The target is the bacterial ferredoxin subunit of nitrite reductase and ring-hydroxylating dioxygenase.

Target sequence: MPEIRVSSISEIADGASLRVDVDGMRVVVVHIGDNWYALGDRCSHAEASLSEGQIDSEACAIECPKHGAMFSLVSGEPASLPATRPVPTYGVRVDGDDVLVVVP

Starting nanobody, numbered sequentially along its chain: QVQLQESGGGLVQPGGSLRLSCAASGFTSPIYTESWVRQAPGEGREWVSDIRSRTGGTYYADSVKGRFTIARDNVKNTLYLLMDSLKSDDTAVYYCARFDLLPPDGGFEEYWGQGTQVTVSS

Here is the predicted structure of the unmutated complex.
Amino acid sequence: MPEIRVSSISEIADGASLRVDVDGMRVVVVHIGDNWYALGDRCSHAEASLSEGQIDSEACAIECPKHGAMFSLVSGEPASLPATRPVPTYGVRVDGDDVLVVVP
Amino acid sequence: QVQLQESGGGLVQPGGSLRLSCAASGFTSPIYTESWVRQAPGEGREWVSDIRSRTGGTYYADSVKGRFTIARDNVKNTLYLLMDSLKSDDTAVYYCARFDLLPPDGGFEEYWGQGTQVTVSS
């Protein structure tokens, strides 16, 4: 599976996210402690960018800014209404200072 | 056992107000979300409002913004929906729902009340 460098570690602070373009796909990369997550950036409920939403580190979830739909960073599954469909997830690997997203 | 019980529905004239309550009991998860959802006769379920007890965030469907207010009383463990400026198309059965996140694997469980009827009619 190809890996694409999307940022350095320092470009995404702990507890923050960054929207990146990965092979024509809009992806949000989320940094929590020693863990990194990547999801499709488009909320499945409404036209909104998940990168603009709040991160709940304790729930390991990201909240859509438009209607508050929450998605698991682990599975992409909705963790609240109004969303009923998951968002895609992608693998993330850190290699030195590089953050790499695994593309299909 | 866990339970969600709605109350406060009834018959009200257009322009009127109503407060729905949803009493929660038996829940132990500290990570959860709460919602109001309604279903009009012959229609699918329509999401109305959410509250995030951990962040305090509130969210509303476009059809109810400015007229409905979601709130929570943490002492009574009760969710409320304050409905103002009611219209005939607000007529529906209103359900409260709760989604418990089950760490560490990110699984969840959803729970629903039995519903309370709201009828807006002249």

All structures and binding outcomes described here were predicted by computer, not measured.

## Round 1: Arg52Phe and Leu101Trp

The binder's Arg52 hydrogen-bonded to target Ser80 and the Gly68 backbone and lay against Met70, while its Leu101 rested on target Ala59 and Ala79. Making both aromatic was computed to be unfavorable. No reliable pose emerged, but lost hydrogen bonds or excess bulk may have been responsible.

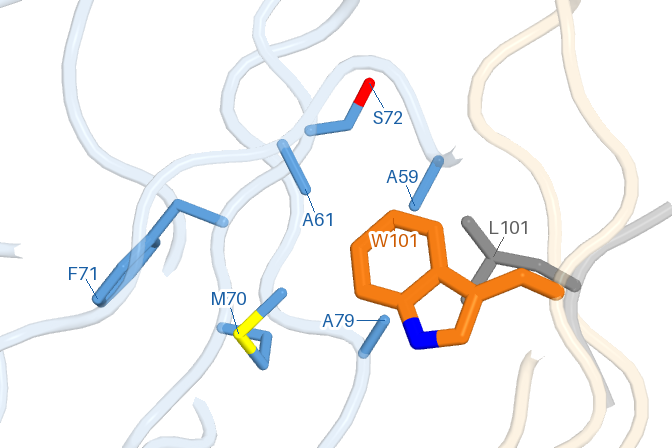
Leu101Trp near target Ala59, Met70 and Ala79, with the old side chain gray, the new one orange and target residues blue. In every panel, a dashed line is a polar contact in that particular model; the text goes by what most predictions agree on, which may be fewer bonds.

## Round 2: Arg54Glu and Phe108Leu

Binder Arg54, in CDR2, formed salt bridges with target Asp56 and Glu58; Phe108, in CDR3, grazed target Glu77 and Pro78. Computed binding went down. The variant could not be placed with confidence, though a glutamate facing acidic residues would probably be repelled.

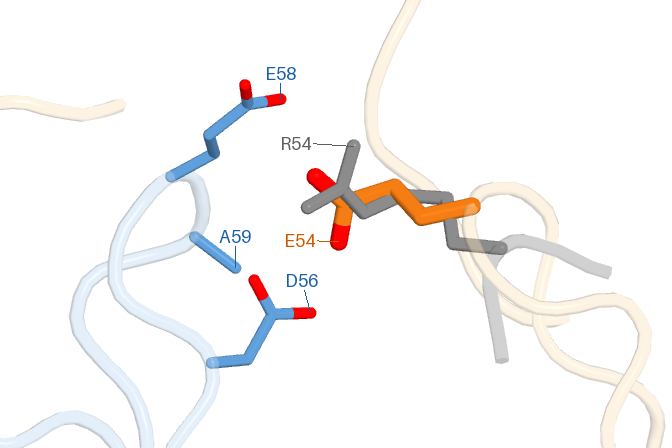
Arg54Glu beside target Asp56 and Glu58.

## Round 3: Asp105Glu and Phe108Ala

These CDR3 residues were peripheral, with Asp105 brushing target Val74 and Phe108 skimming target Glu77 and Pro78. The edits were predicted to be helpful, and the variant became the parent sequence.

Ala108 settled against target Ala79, Glu105 stayed marginal, and binder Arg52 gained a salt bridge with target Glu63. Removing the ring may have let the loop sit closer, although neither edit was tested alone.

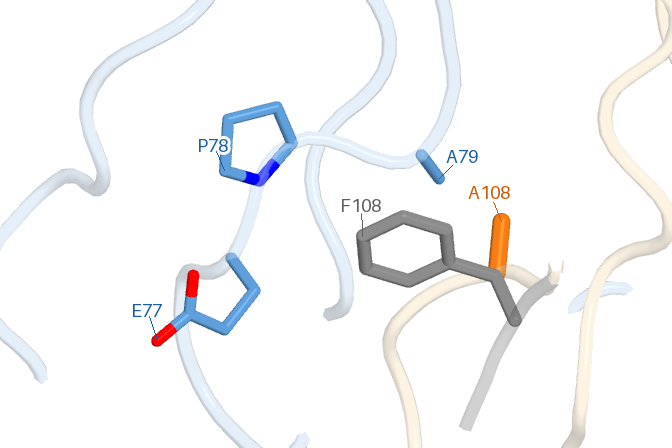
Phe108Ala with target Glu77, Pro78 and Ala79.

## Round 4: Thr33Val and Pro104Gly

Thr33, in CDR1, sat against target Ser80, and Pro104, in CDR3, only just reached target Val74. Computed binding rose sharply, and both edits entered the parent sequence.

Val33 kept the Ser80 contact. The Gly104 backbone hydrogen-bonded to that of target Glu58, and the binder's Glu105 backbone bonded to target Ser72. Among other adjustments, binder Leu101 traded target Ala79 for Met70, and binder Arg52 lost its bond to Ser80. Glycine plausibly freed the loop to lie along the target, but valine may have contributed too.

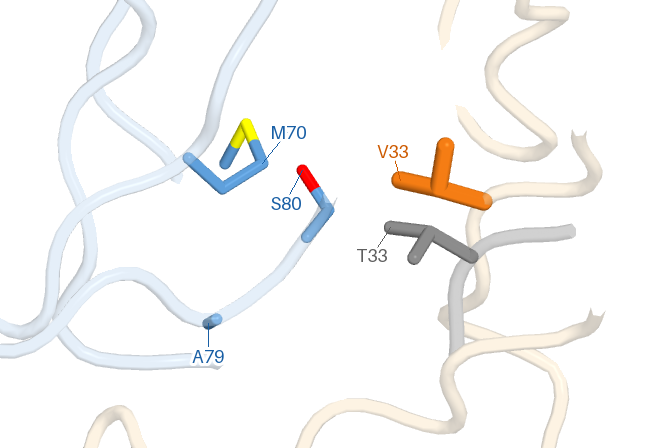
Thr33Val with target Met70, Ala79 and Ser80.

## Round 5: Leu101Tyr and Gly106Lys

In CDR3, Leu101 now contacted target Ala59 and Met70, and Gly106 shared a backbone hydrogen bond with Ala59. The pair of edits was expected to hurt badly.

Tyr101 added a hydrogen bond to the target's Ala79 backbone, but Lys106 found no stable partner, and the backbone bonds from binder residues 104 and 105 vanished. The loop's shape may have depended on having no side chain at 106.

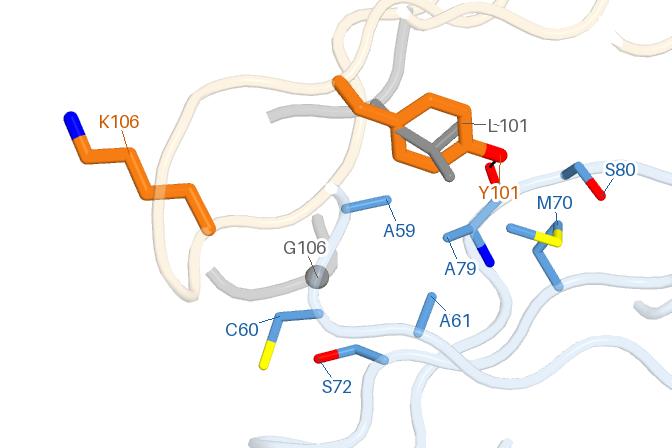
Leu101Tyr and Gly106Lys near target Ala59, Met70, Ser72 and Ala79.

## Round 6: Tyr59Arg and Pro103Gly

Tyr59, in CDR2, hydrogen-bonded to target Glu63 and lay across Lys66, His67 and Gly68. Binder Pro103 hardly met target Glu58 and Ala59. The edits were computed to be strongly unfavorable. With no dependable pose, a poorer fit at 59 and a slacker CDR3 remained only possible explanations.

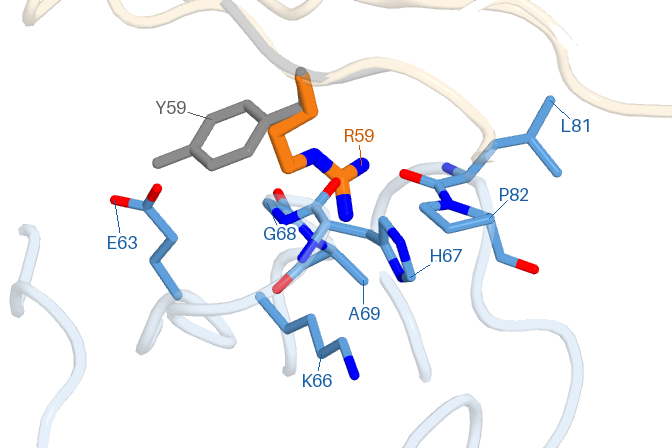
Tyr59Arg, laid onto the earlier design's pose, with target Glu63, Lys66, His67 and Gly68.

## Round 7: Asp50Tyr and Phe99Ile

Asp50, in CDR2, lay at the fringe of target His67, Leu81 and Pro82, while Phe99, in CDR3, pressed on target Ser80 and Leu81. Computed binding fell steeply, and the pose was uncertain. Tyrosine may have crowded the interface, or isoleucine may have failed to replace the flat ring.

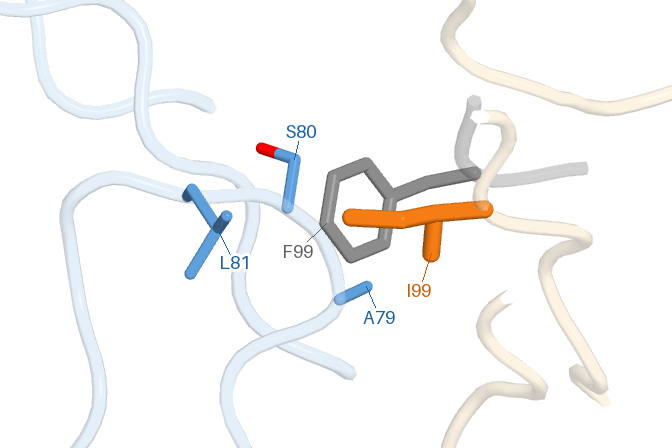
Phe99Ile with target Ala79, Ser80 and Leu81.

## Round 8: Glu105Tyr and Gly106Pro

Binder Glu105 and Gly106 used their backbones to bond to target Ser72 and Ala59, respectively. Replacing them was predicted to be very harmful. The new residues made only glancing contacts, and binder Gly104 also lost its bond to target Glu58. Proline lacks an amide hydrogen and restricts the backbone, which probably suited this turn poorly.

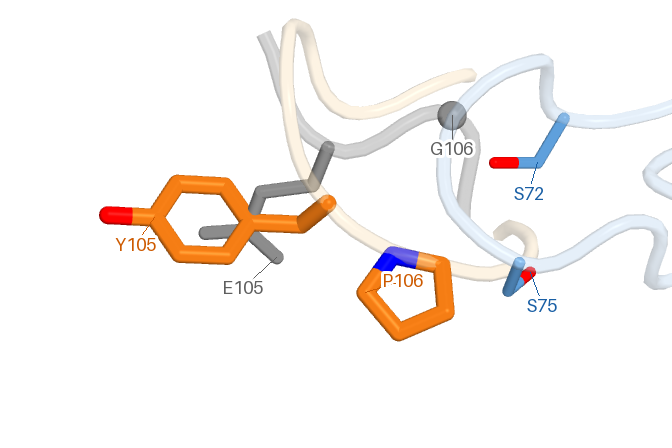
Gly106Pro and Glu105Tyr near target Ser72 and Ser75, with the old binder laid onto the new pose.

## Round 9: Tyr59Glu and Leu102Ile

Binder Tyr59 spanned target Glu63 and Lys66 to Gly68, whereas Leu102, in CDR3, merely brushed target Ala59. These edits were expected to hurt. Glu59 retained only the contact with target His67, and Ile102 remained peripheral. Losing the ring and bringing a negative charge near Glu63 were the likelier causes.

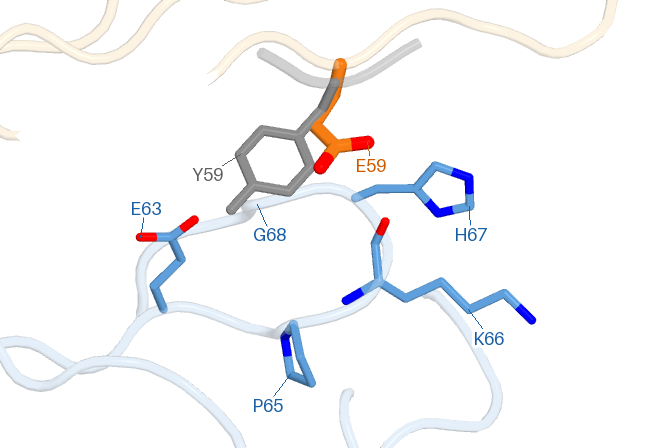
Tyr59Glu with target Glu63, Lys66 and His67.

## Round 10: Asp50Phe and Phe99Tyr

Binder Asp50 bordered target His67, Leu81 and Pro82, and binder Phe99 covered target Ser80 and Leu81. The combination was computed to be highly unfavorable and gave no trustworthy pose. As in round 7, a ring at 50 may have been too large, but its effect could not be separated from the edit at 99.

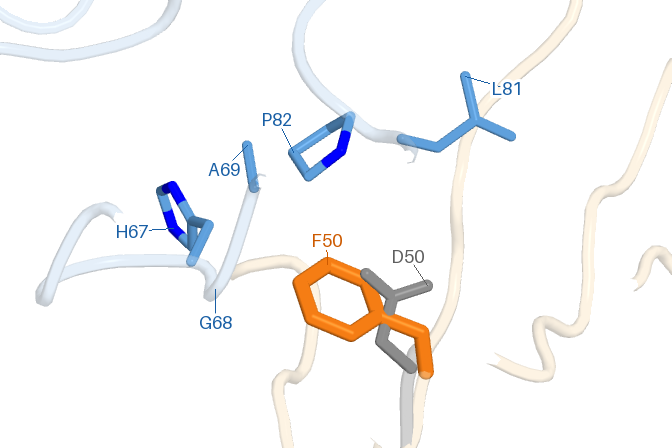
Asp50Phe, laid onto the earlier design's pose, near target His67, Leu81 and Pro82.

## Round 11: Val33Asn and Tyr59Arg

Binder Val33 touched target Ser80, and binder Tyr59 occupied the target patch around Glu63 and His67. Computed binding dropped markedly.

The pose shifted, with Asn33 hydrogen-bonding to the target backbone at Ala79, and Arg59 at His67 and Leu81. Framework Trp47 lost contact with target His67 and Pro82. The new polar bonds apparently did not repay the disrupted packing.

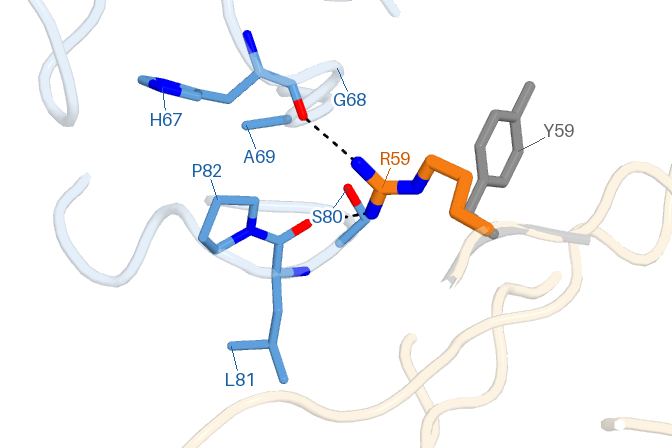
Tyr59Arg near target His67, Gly68 and Leu81, with the old binder laid onto the new pose.

## Round 12: Arg54Lys and Tyr59Ser

Within CDR2, Arg54 paired with target Asp56 and Glu58, and Tyr59 bonded to target Glu63. The edits were predicted to be harmful. Lys54 preserved the salt bridges, while Ser59 reached only target His67, bonding to its backbone. This suggested that the missing tyrosine mattered more, without clearing lysine.

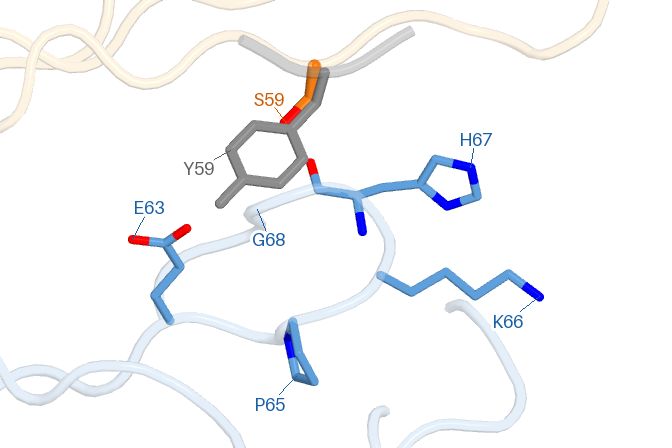
Tyr59Ser with target Glu63, His67 and Gly68.

## Round 13: Arg52Gly and Gly104Gln

Binder Arg52 formed a salt bridge with target Glu63 and leaned on Met70; binder Gly104 bonded to the target's Glu58 backbone. With these edits, computed binding declined.

Gly52 made no lasting contact, Gln104 just grazed target Val74, and the backbone bonds along binder residues 104 to 106 disappeared. Either the lost charge pair or the altered loop could have accounted for the result.

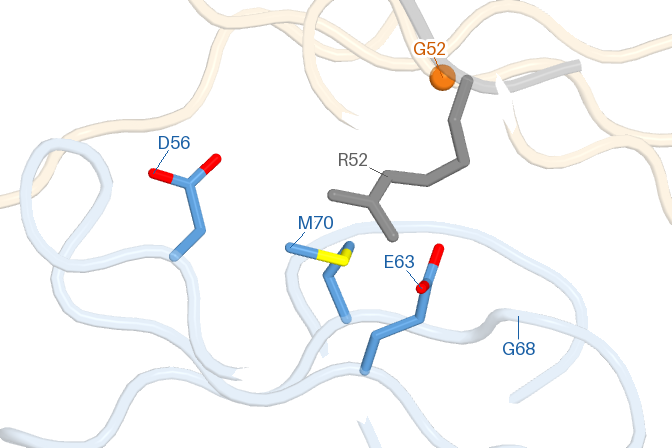
Arg52Gly with target Glu63, Gly68 and Met70.

## Round 14: Arg54Ser and Leu101Ile

Binder Arg54 engaged target Asp56 and Glu58, and binder Leu101 lay over target Ala59 and Met70. The change was expected to hurt severely. Ser54 formed no salt bridges, and Ile101 kept only Met70. The acidic patch probably needed a long, positive partner, and isoleucine's branching may have added to the cost.

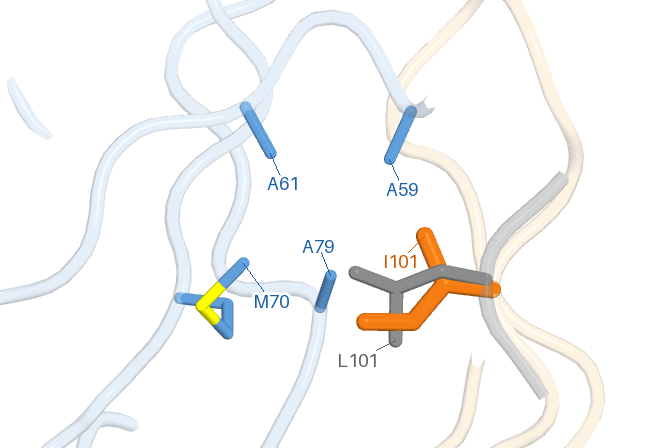
Leu101Ile with target Ala59, Met70 and Ala79.

## Round 15: Leu102Val and Glu105Thr

In CDR3, Leu102 lightly touched target Ala59, and the Glu105 backbone bonded to target Ser72. The edits were computed to be favorable and joined the parent sequence. Val102 and Thr105 made the same contacts as their predecessors, leaving the gain unexplained. Removing a negative charge near an acidic target was one possibility.

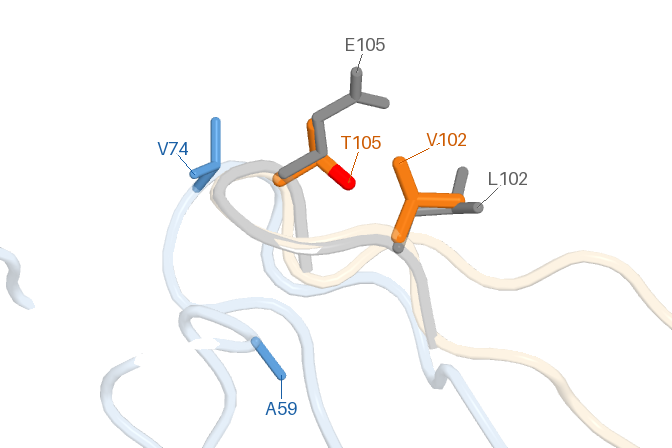
Glu105Thr and Leu102Val with target Ala59 and Val74.

## Round 16: Val33Leu and Leu101Tyr

In the new parent sequence, Val33 met target Ser80, and Leu101 nestled among target Ala59, Met70 and Ala79. Enlarging both was predicted to be harmful.

Those contacts survived, and Tyr101 again bonded to the Ala79 backbone. However, binder Ile31, Arg52 and Ala108 lost their packing against target Ala59, Glu63 and Ala79, respectively, suggesting that the added bulk displaced neighbors.

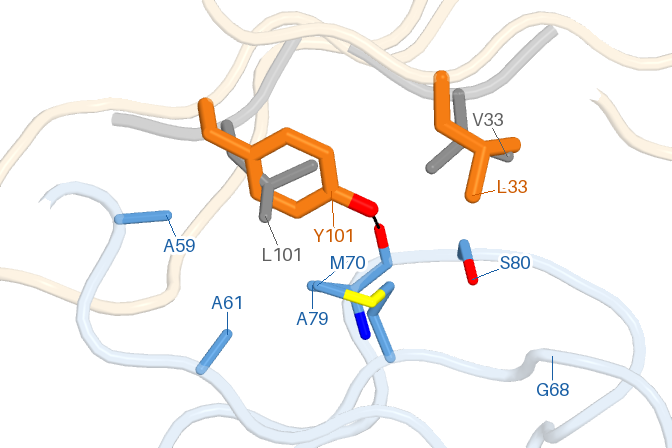
Leu101Tyr and Val33Leu with target Ala59, Met70, Ala79 and Ser80.

## What the predictions favored

The best design came from round 15, with computed binding far above that of the start. It carried Thr33Val, Leu102Val, Pro104Gly, Asp105Thr (by way of glutamate) and Phe108Ala.

Final sequence: QVQLQESGGGLVQPGGSLRLSCAASGFTSPIYVESWVRQAPGEGREWVSDIRSRTGGTYYADSVKGRFTIARDNVKNTLYLLMDSLKSDDTAVYYCARFDLVPGTGGAEEYWGQGTQVTVSS

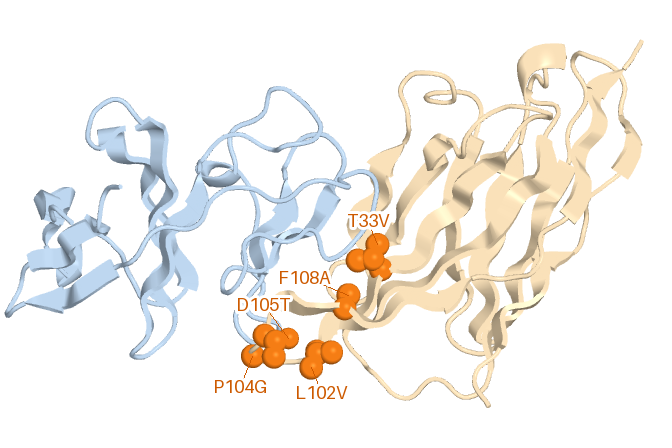
The final complex, with the target pale blue, the binder pale orange and side chains that differ from the start as orange spheres.

Because edits came in pairs, the preferences at single positions remained inferences. In CDR2, the predictions favored positive charge facing the target's acids, with Arg52 at Glu63 and Arg54 at Asp56 and Glu58. They also favored Tyr59, which combined a hydrogen bond to target Glu63 with packing across Lys66 to Gly68.

The preferred nonpolar contacts used moderately sized binder side chains: Val33 on target Ser80, and Leu101 on target Ala59, Met70 and Ala79. Binder Phe99 and the unedited Trp47 and Trp112 gathered around target Leu81. Further along CDR3, the predictions favored glycines at 104 and 106, with the loop's backbone bonding to target Glu58, Ala59 and Ser72, and a small residue at 108.

They argued against designs with rings at binder positions 50 or 101, an acidic or short residue at 54, or replacements for Arg52, Tyr59, Phe99 or the two glycines. An extra hydrogen bond was not predicted to help when existing contacts were lost along with it.